# Antibody Fv designs against a Paenibacillus immunity protein 63 domain-containing protein

Target sequence: MKNKNYYELFPGVLTKGYSNAESVYIEDDLFVFLRPAIKNGYEPFESFNRFEIPKENWVQIISGFVIIREYLYNHQTTELAEYIQPHFKTQTESFLKKYLKNRVLIDEIINDLITWIEEQLITNECITLIGL

Starting Fv, numbered sequentially along each chain: VH: DVQLKQSGPGLVQPSQSLSITCTVSGFLLMLKSIHWVRQSPGKGLEWLGVILLNGNRLYNAAFISRLTISKDNSKSQVFFKMNSLQANDTGIYYCGRDKGWVYFDYWGQGTSVTVSS VL: DIQMTQTTSSLSASLGDRVTISCRASQDVIERLNWYQQKPDGTVKLLIYYASKLQSGVPSRFSGSGSGTDYSLTISNLEQEDIATYFCQQSRGSSWTFGGGTKLEIK

Predicted complex (target, then binder):
């Protein structure tokens, strides 16, 4: 939708008759923290593009999501900054301050995302990441 | 449906090795970590270790010298091997499917192990 | 390691009763606290995760509460099938640890 800042995950490759009803969306504020794990697990990744990310790459990406989630949950700002580019330090500190009260909620959101990815890869060879 | 099915011997002689296979179905083993716990009369439930989705292992420090966890993703099997069993290793051994490093959402049926002294 | 304590090892109650099982952690586990049910035949299943979230397929008579170091599992309208041992478990630490269990018997 217009004025939405989010990333879309679509199970499988985009094919004739694509519908985003099967997709899951990640808000940009959260995606900033997940992006390094995606880049480390899938080197070709760039913002504002489409990538059919294979199952094997998702193993690495999920492992990174777990690490980032643990850093957010435990308020390990130094370790988290190592994953996130230094020029976003102020945004990182502001995000962490905003979510201090919501540690459990953010932990659950990331875990639900991981679970969704794992479920889709049972029957799909990839998940397509779409940046907007 | 998710299942974790365990196999292995129930009676073990002292100083011998215990081997248990956890065969999984209803999910991709390559995308899930699998933990091992045991229940003994003296110590209740003890976490023994985990094989992570990427194949790395973490072990409880008390068991690291004699415990090996491995897997074969293509066979959907996780292998538990513990050496040098003694009488106090008697108990029920379980594999469990990890969910996001937060909890076990599915457990194996358990393998009852007796080490005769 | 974070130590988990269930001070009540055995509990007797009547059918239809409301039962509360307590669990204390040696340090704050920030609601990374789960509850499992072990039936007499040794089968184990998850009841509650994240301190208060009910696992799919678990009857709504089970509920969890607590924060910090103090957590509890409540069973309302106790039924015969609830004969089991109940364990709490923390997952904040790098080593997961369990309470000693509370065995529930029905009079």

All structures and binding effects here were computed estimates that would need experimental confirmation.

## Heavy-chain CDR-H3 and the CDR1 loops

The first design introduced heavy-chain F104L in CDR-H3, where Phe104 had no steady contact with the target. Predicted binding under F104L improved, and this design became the reference. Leu104 made no steady contact either, but heavy-chain Lys99 gained a hydrogen bond to target Thr115, and light-chain Tyr50 one to target Arg69, while some other contacts lapsed. The effect was probably indirect, perhaps through a shift in the loop.

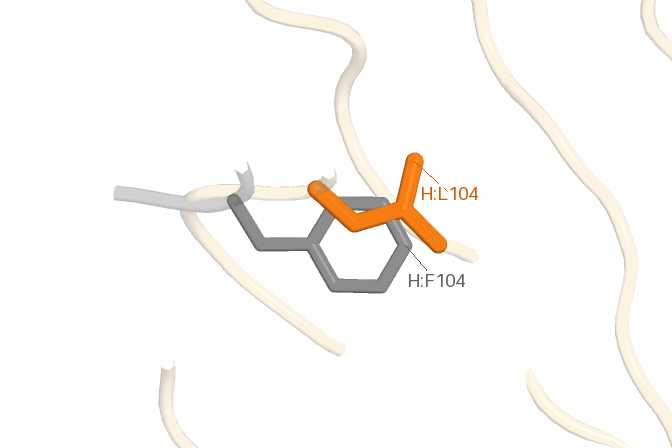
Heavy-chain F104L, with the old side chain gray and the new one orange; target residues, blue in these close-ups, were too distant to draw. Only one of the repeated predictions is pictured each time, with dashes for its possible hydrogen bonds; a bond that most other predictions lack is treated as absent in the text.

The next design paired heavy-chain K32R with light-chain I30V. Lys32 had formed a salt bridge with target Glu118, while Ile30 had lain against target Tyr73 and Asn74, its backbone hydrogen-bonded to Tyr73. Carrying both, the binder was about level with the reference in predicted binding, and neither was kept. Arg32 preserved the salt bridge, and Val30 held on to Tyr73 while trading Asn74 for Arg103. Both substitutions conserved the chemistry, which likely explained the tie.

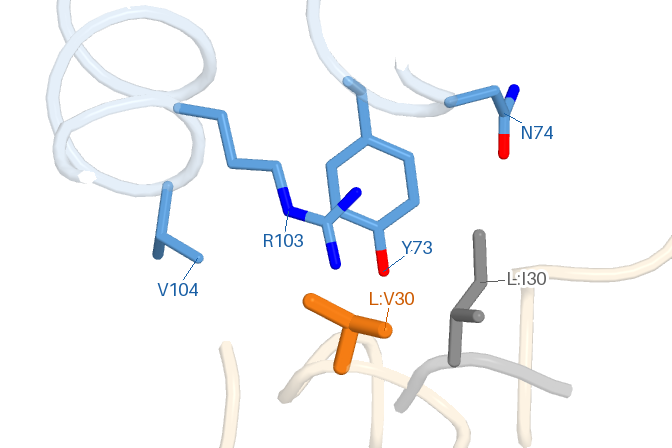
Light-chain I30V with target Tyr73, Asn74, Arg103 and Val104.

Heavy-chain M30D came together with light-chain K53R. Met30 had rested on target Lys55, Glu56 and Val59, and Lys53 had paired with target Glu108. The complex was predicted to bind far less tightly than the reference. No reliable pose emerged. Aspartate may have removed useful nonpolar contact and put a negative charge near Glu56, but the two substitutions could not be judged separately.

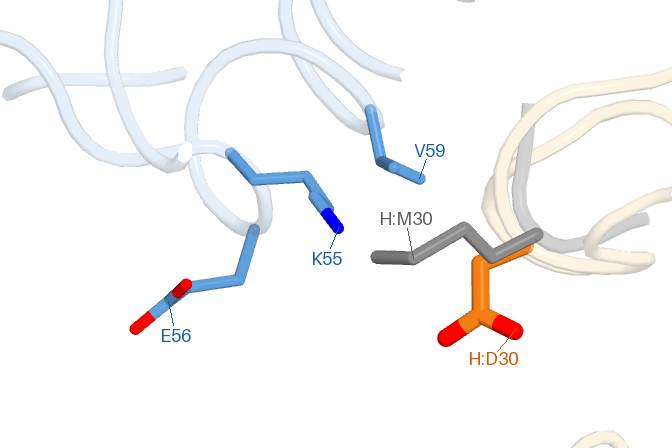
Heavy-chain M30D with target Lys55, Glu56 and Val59.

## CDR-H2 and the target's Val59 patch

Heavy-chain L53M replaced a leucine that sat against target Val59, Ile62 and Ser63. Modelled binding under L53M was impaired, and leucine stayed. Met53 still reached Ile62 and Ser63 but lost Val59. Although also hydrophobic, the flexible, unbranched methionine apparently fitted this helical surface less well.

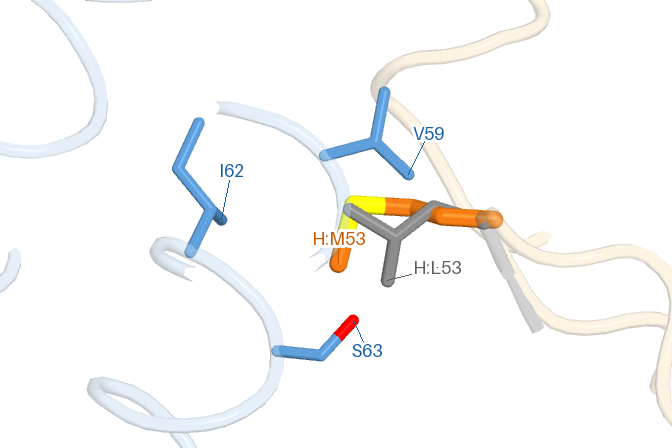
Heavy-chain L53M with target Val59, Ile62 and Ser63.

## CDR-H3 and its flanking loops

Heavy-chain G100Y was combined with light-chain I30L. Gly100 had offered only a backbone hydrogen bond to target Arg69, and Ile30 had contacted target Tyr73 and Asn74. With this pair, the binder was expected to bind better than the reference, and both substitutions were carried forward. Tyr100 kept the backbone bond, lay against target Asn111 and Ile114, and hydrogen-bonded to Thr115. Leu30 retained only its backbone bond to Tyr73, while light-chain Arg32 gained a salt bridge to target Asp107. The ring plausibly filled unused space, though this design alone could not assign the credit.

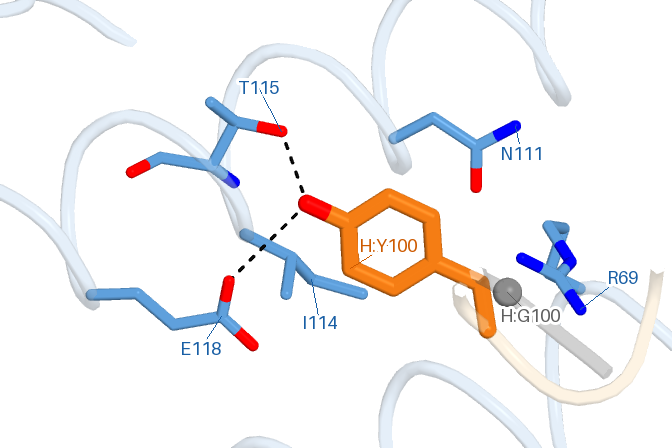
Heavy-chain G100Y with target Arg69, Asn111, Ile114, Thr115 and Glu118.

Heavy-chain Y100V then exchanged the tyrosine that touched target Arg69, Asn111, Ile114 and Thr115. The modelled complex bound less tightly than the reference, so Tyr100 remained. Val100 kept the backbone bond and packed against Arg69, Asn111 and Ile114, but had no hydrogen bond to Thr115. Its branching close to the backbone may have suited the loop poorly.

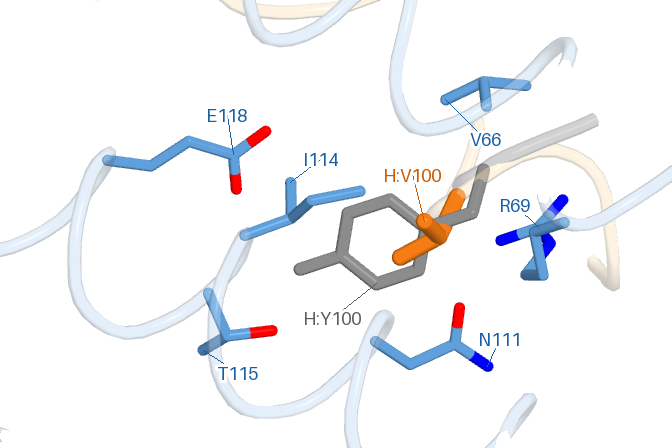
Heavy-chain Y100V with target Val66, Arg69, Asn111, Ile114, Thr115 and Glu118.

Heavy-chain L31G was made alongside light-chain R32G. Leu31 had leaned on target Glu118 and Leu121. Arg32 had bridged to target Glu70 and Asp107 and lain against Tyr73, despite the like charge of nearby Arg69. Predicted binding under the pair was greatly impaired, and it was dropped. The variant could not be placed with confidence. Glycine removed both a hydrophobic and a charged side chain and could have loosened both loops, so either substitution might have been responsible.

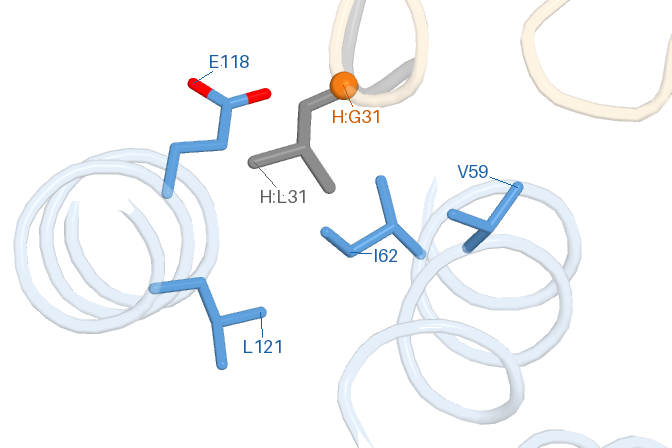
Heavy-chain L31G laid onto the reference pose, with target Val59, Ile62, Glu118 and Leu121.

Heavy-chain N54D altered a CDR-H2 asparagine that only grazed target Val59, Gln60 and Ser63. Carrying N54D, the binder improved on the reference in computed binding and took its place. Asp54 merely brushed Val59 and Ser63, so its own contacts did not explain the gain. Farther away, heavy-chain Tyr100 gained packing against target Glu118, and light-chain Tyr50 against target Val104, suggesting a small adjustment of the pose.

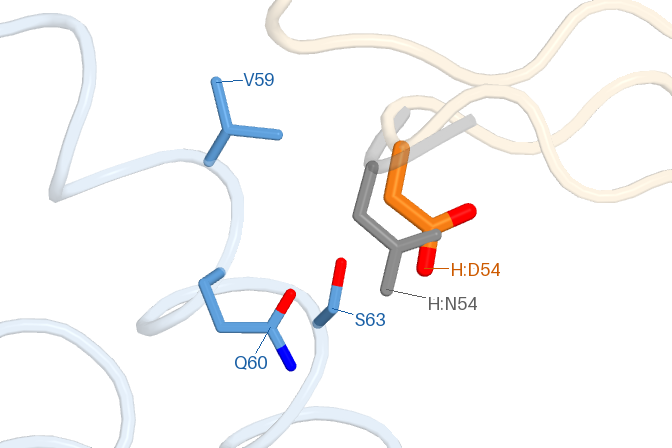
Heavy-chain N54D with target Val59, Gln60 and Ser63.

Heavy-chain Y100A was paired with light-chain S94T. Tyr100 by then covered target Asn111, Ile114, Thr115 and Glu118 and hydrogen-bonded to the latter two, whereas Ser94 had no steady contact. The complex was predicted to bind about as tightly as the reference, which was retained. Ala100 kept only the backbone bond to target Arg69, Thr94 made no steady contact, and heavy-chain Leu31 picked up target Trp58. The contacts did not readily explain the tie, which suggested that the ring was dispensable, at least alongside S94T.

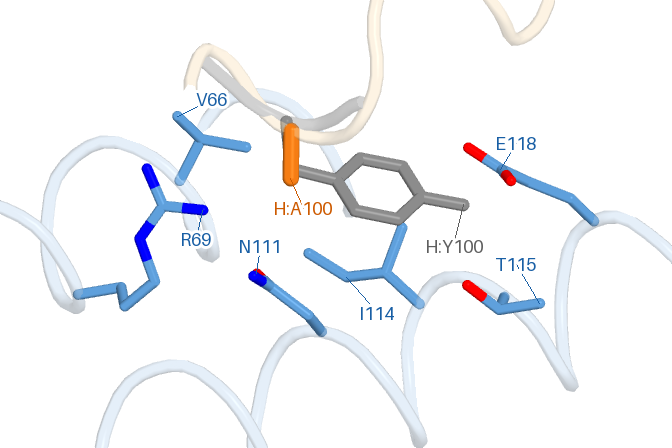
Heavy-chain Y100A with target Val66, Arg69, Asn111, Ile114, Thr115 and Glu118.

## The light-chain side and the CDR1 loops

Light-chain L30R and G93S were introduced together. Leu30 had rested against target Tyr73 and Arg103, with its backbone bonded to Tyr73, and Gly93 had no steady contact. Computed binding under these substitutions was severely impaired, and neither was kept. Arg30 preserved the leucine's contacts and added a hydrogen bond to target Asn74, but brought a positive charge close to Arg103. Repulsion was a plausible cause. Ser93 made no steady contact, although losing glycine could also have strained CDR-L3.

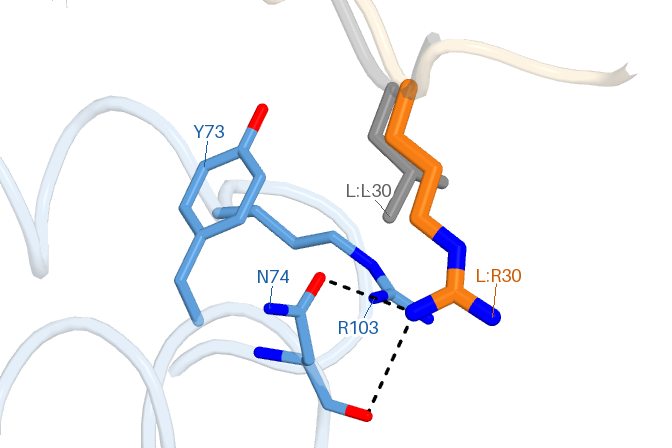
Light-chain L30R with target Tyr73, Asn74 and Arg103.

Heavy-chain L31A was combined with light-chain R32W. Leu31 had contacted target Val59, Glu118 and Leu121, and Arg32 had engaged target Glu70, Asp107 and Tyr73. Carrying both, the binder fell far below the reference in predicted binding. It had no dependable pose. Alanine lacks leucine's reach, and tryptophan cannot form salt bridges. As with the glycine pair, at least one original side chain seemed important, but which one remained unresolved.

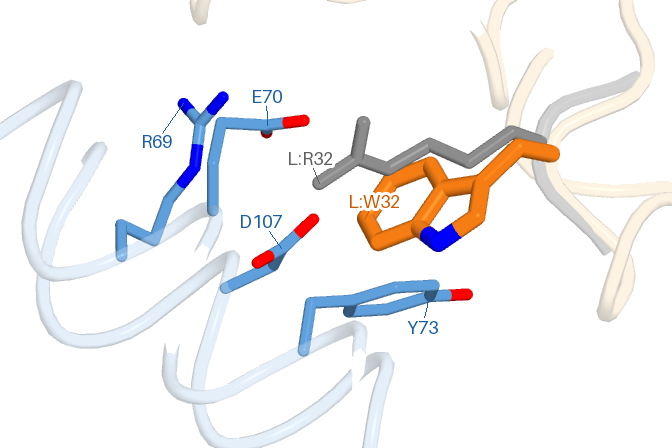
Light-chain R32W laid onto the reference pose, with target Arg69, Glu70, Tyr73 and Asp107.

## Heavy-chain position 100

Heavy-chain Y100Q replaced the ring lying along target Asn111, Ile114, Thr115 and Glu118. The modelled complex bound about as tightly as the reference, and the substitution was not adopted. Gln100 kept the backbone bond to target Arg69, the packing against Asn111 and Ile114, and a hydrogen bond to Glu118. A long polar side chain could apparently stand in for the aromatic one.

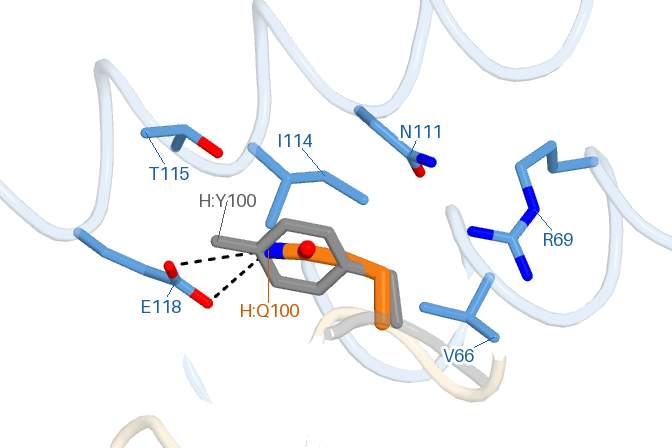
Heavy-chain Y100Q with target Val66, Arg69, Asn111, Ile114, Thr115 and Glu118.

Heavy-chain Y100G removed that same tyrosine side chain and its contacts from target Asn111 to Glu118, restoring the starting residue. Predicted binding under Y100G was impaired, and tyrosine stayed. Gly100 made only the backbone bond to target Arg69. This single substitution supported a contribution from G100Y to the earlier gain. Since alanine had been tolerated with the same lone contact, glycine's flexibility may have mattered more than the lost packing.

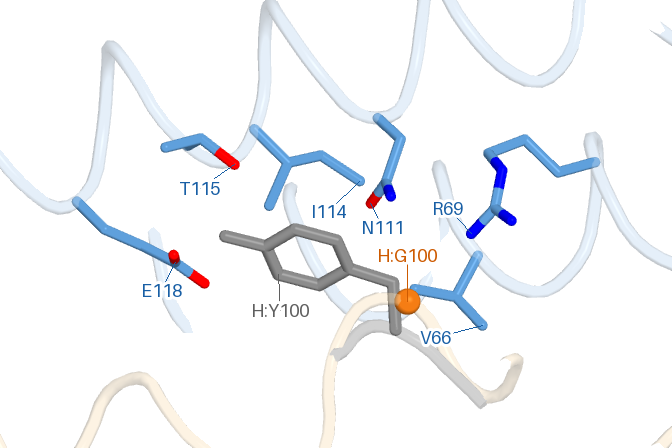
Heavy-chain Y100G with target Val66, Arg69, Asn111, Ile114, Thr115 and Glu118.

## CDR-L3, CDR-H2 and the light-chain framework

Light-chain S91D changed a CDR-L3 serine without steady target contact. With S91D, the binder was expected to bind more weakly than the reference, and serine was kept. Asp91 made no steady contact either. Despite some new packing elsewhere, light-chain Leu30 lost its backbone bond to target Tyr73, and light-chain Arg32 its salt bridge to target Asp107. The added negative charge may have disturbed neighboring CDR-L1.

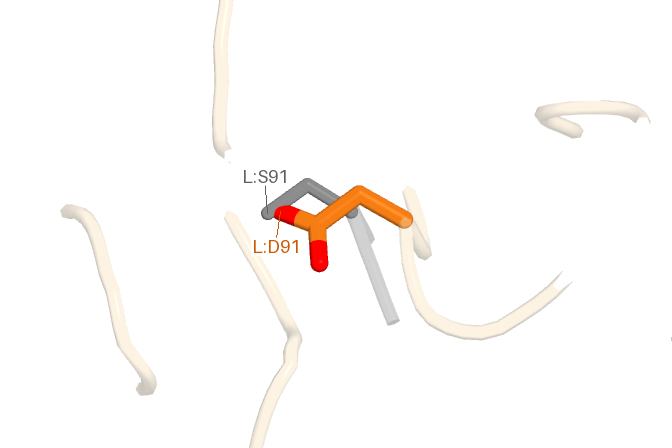
Light-chain S91D, with no target residue close enough to draw.

Heavy-chain L53V shortened the leucine resting on target Val59, Ile62 and Ser63. The complex was predicted to bind far less tightly than the reference, and Leu53 remained. No trustworthy pose was obtained, so new contacts could not be read. Together with the methionine result, this suggested that the patch needed leucine's particular length and shape as well as its hydrophobicity.

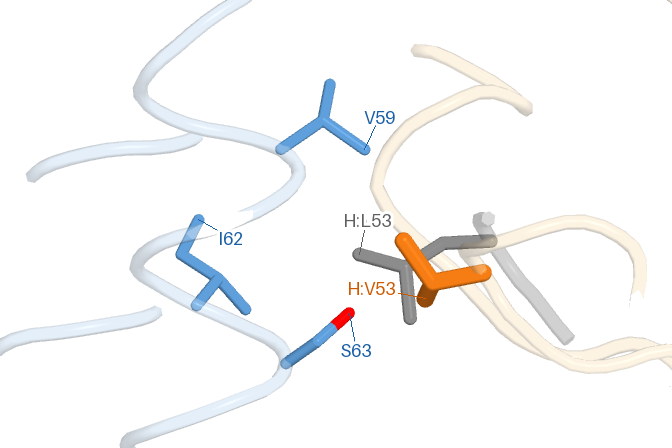
Heavy-chain L53V with target Val59, Ile62 and Ser63.

Light-chain Y49N replaced a framework tyrosine that just brushed target Glu108. Computed binding under Y49N was impaired, and the reference stood. Asn49 had no steady contact. Some packing appeared elsewhere, but heavy-chain Tyr100 lost its packing against target Glu118, and light-chain Arg32 its bridge to target Asp107. The ring may have been supporting the surrounding loops.

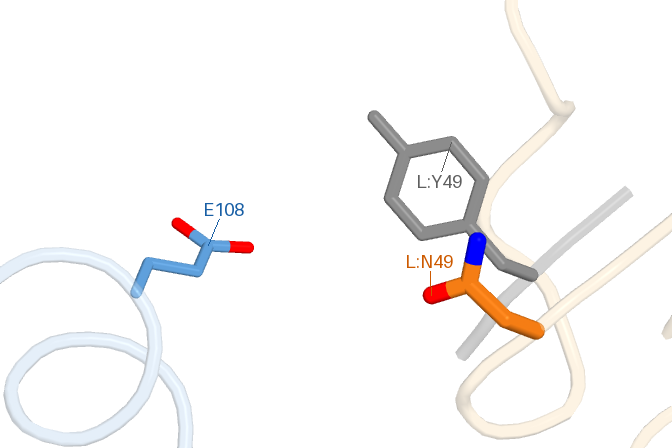
Light-chain Y49N with target Glu108.

## The resulting design and the target's preferences

The best design carried heavy-chain N54D, G100Y and F104L with light-chain I30L. It was predicted to bind far better than the starting Fv, with a confidently modelled interface.

Final sequence: VH: DVQLKQSGPGLVQPSQSLSITCTVSGFLLMLKSIHWVRQSPGKGLEWLGVILLDGNRLYNAAFISRLTISKDNSKSQVFFKMNSLQANDTGIYYCGRDKYWVYLDYWGQGTSVTVSS VL: DIQMTQTTSSLSASLGDRVTISCRASQDVLERLNWYQQKPDGTVKLLIYYASKLQSGVPSRFSGSGSGTDYSLTISNLEQEDIATYFCQQSRGSSWTFGGGTKLEIK

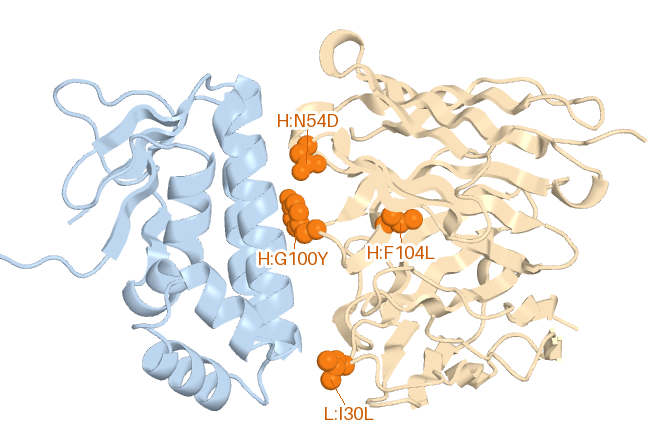
The whole final complex, with the target pale blue, the binder pale orange and side chains that differ from the start as orange spheres.

On the heavy-chain side, the predictions favored hydrophobic Leu28, Met30, Leu31 and Leu53 over the target surface around Lys55, Val59, Ile62, Leu121 and Ile122, with leucine specifically preferred at 53. A positive side chain at heavy-chain 32 suited target Glu118. Heavy-chain 100 bonded to target Arg69 through its backbone and accepted tyrosine, glutamine or, in a paired design, alanine, while glycine and valine fared worse.

On the light-chain side, the favored arrangement had an aliphatic residue at 30 beside target Tyr73 and Arg103, Arg32 facing target Glu70 and Asp107, Tyr50 bonding to target Asp107 and Asn111, and Lys53 facing target Glu108.

The predictions argued against light-chain Asp91 and Asn49. On evidence from paired substitutions only, they also discouraged arginine at light-chain 30, aspartate at heavy-chain 30, and giving up heavy-chain Leu31 together with light-chain Arg32. Heavy-chain Asp54 and Leu104 were favored despite little or no direct contact, so positions around the interface also deserved attention.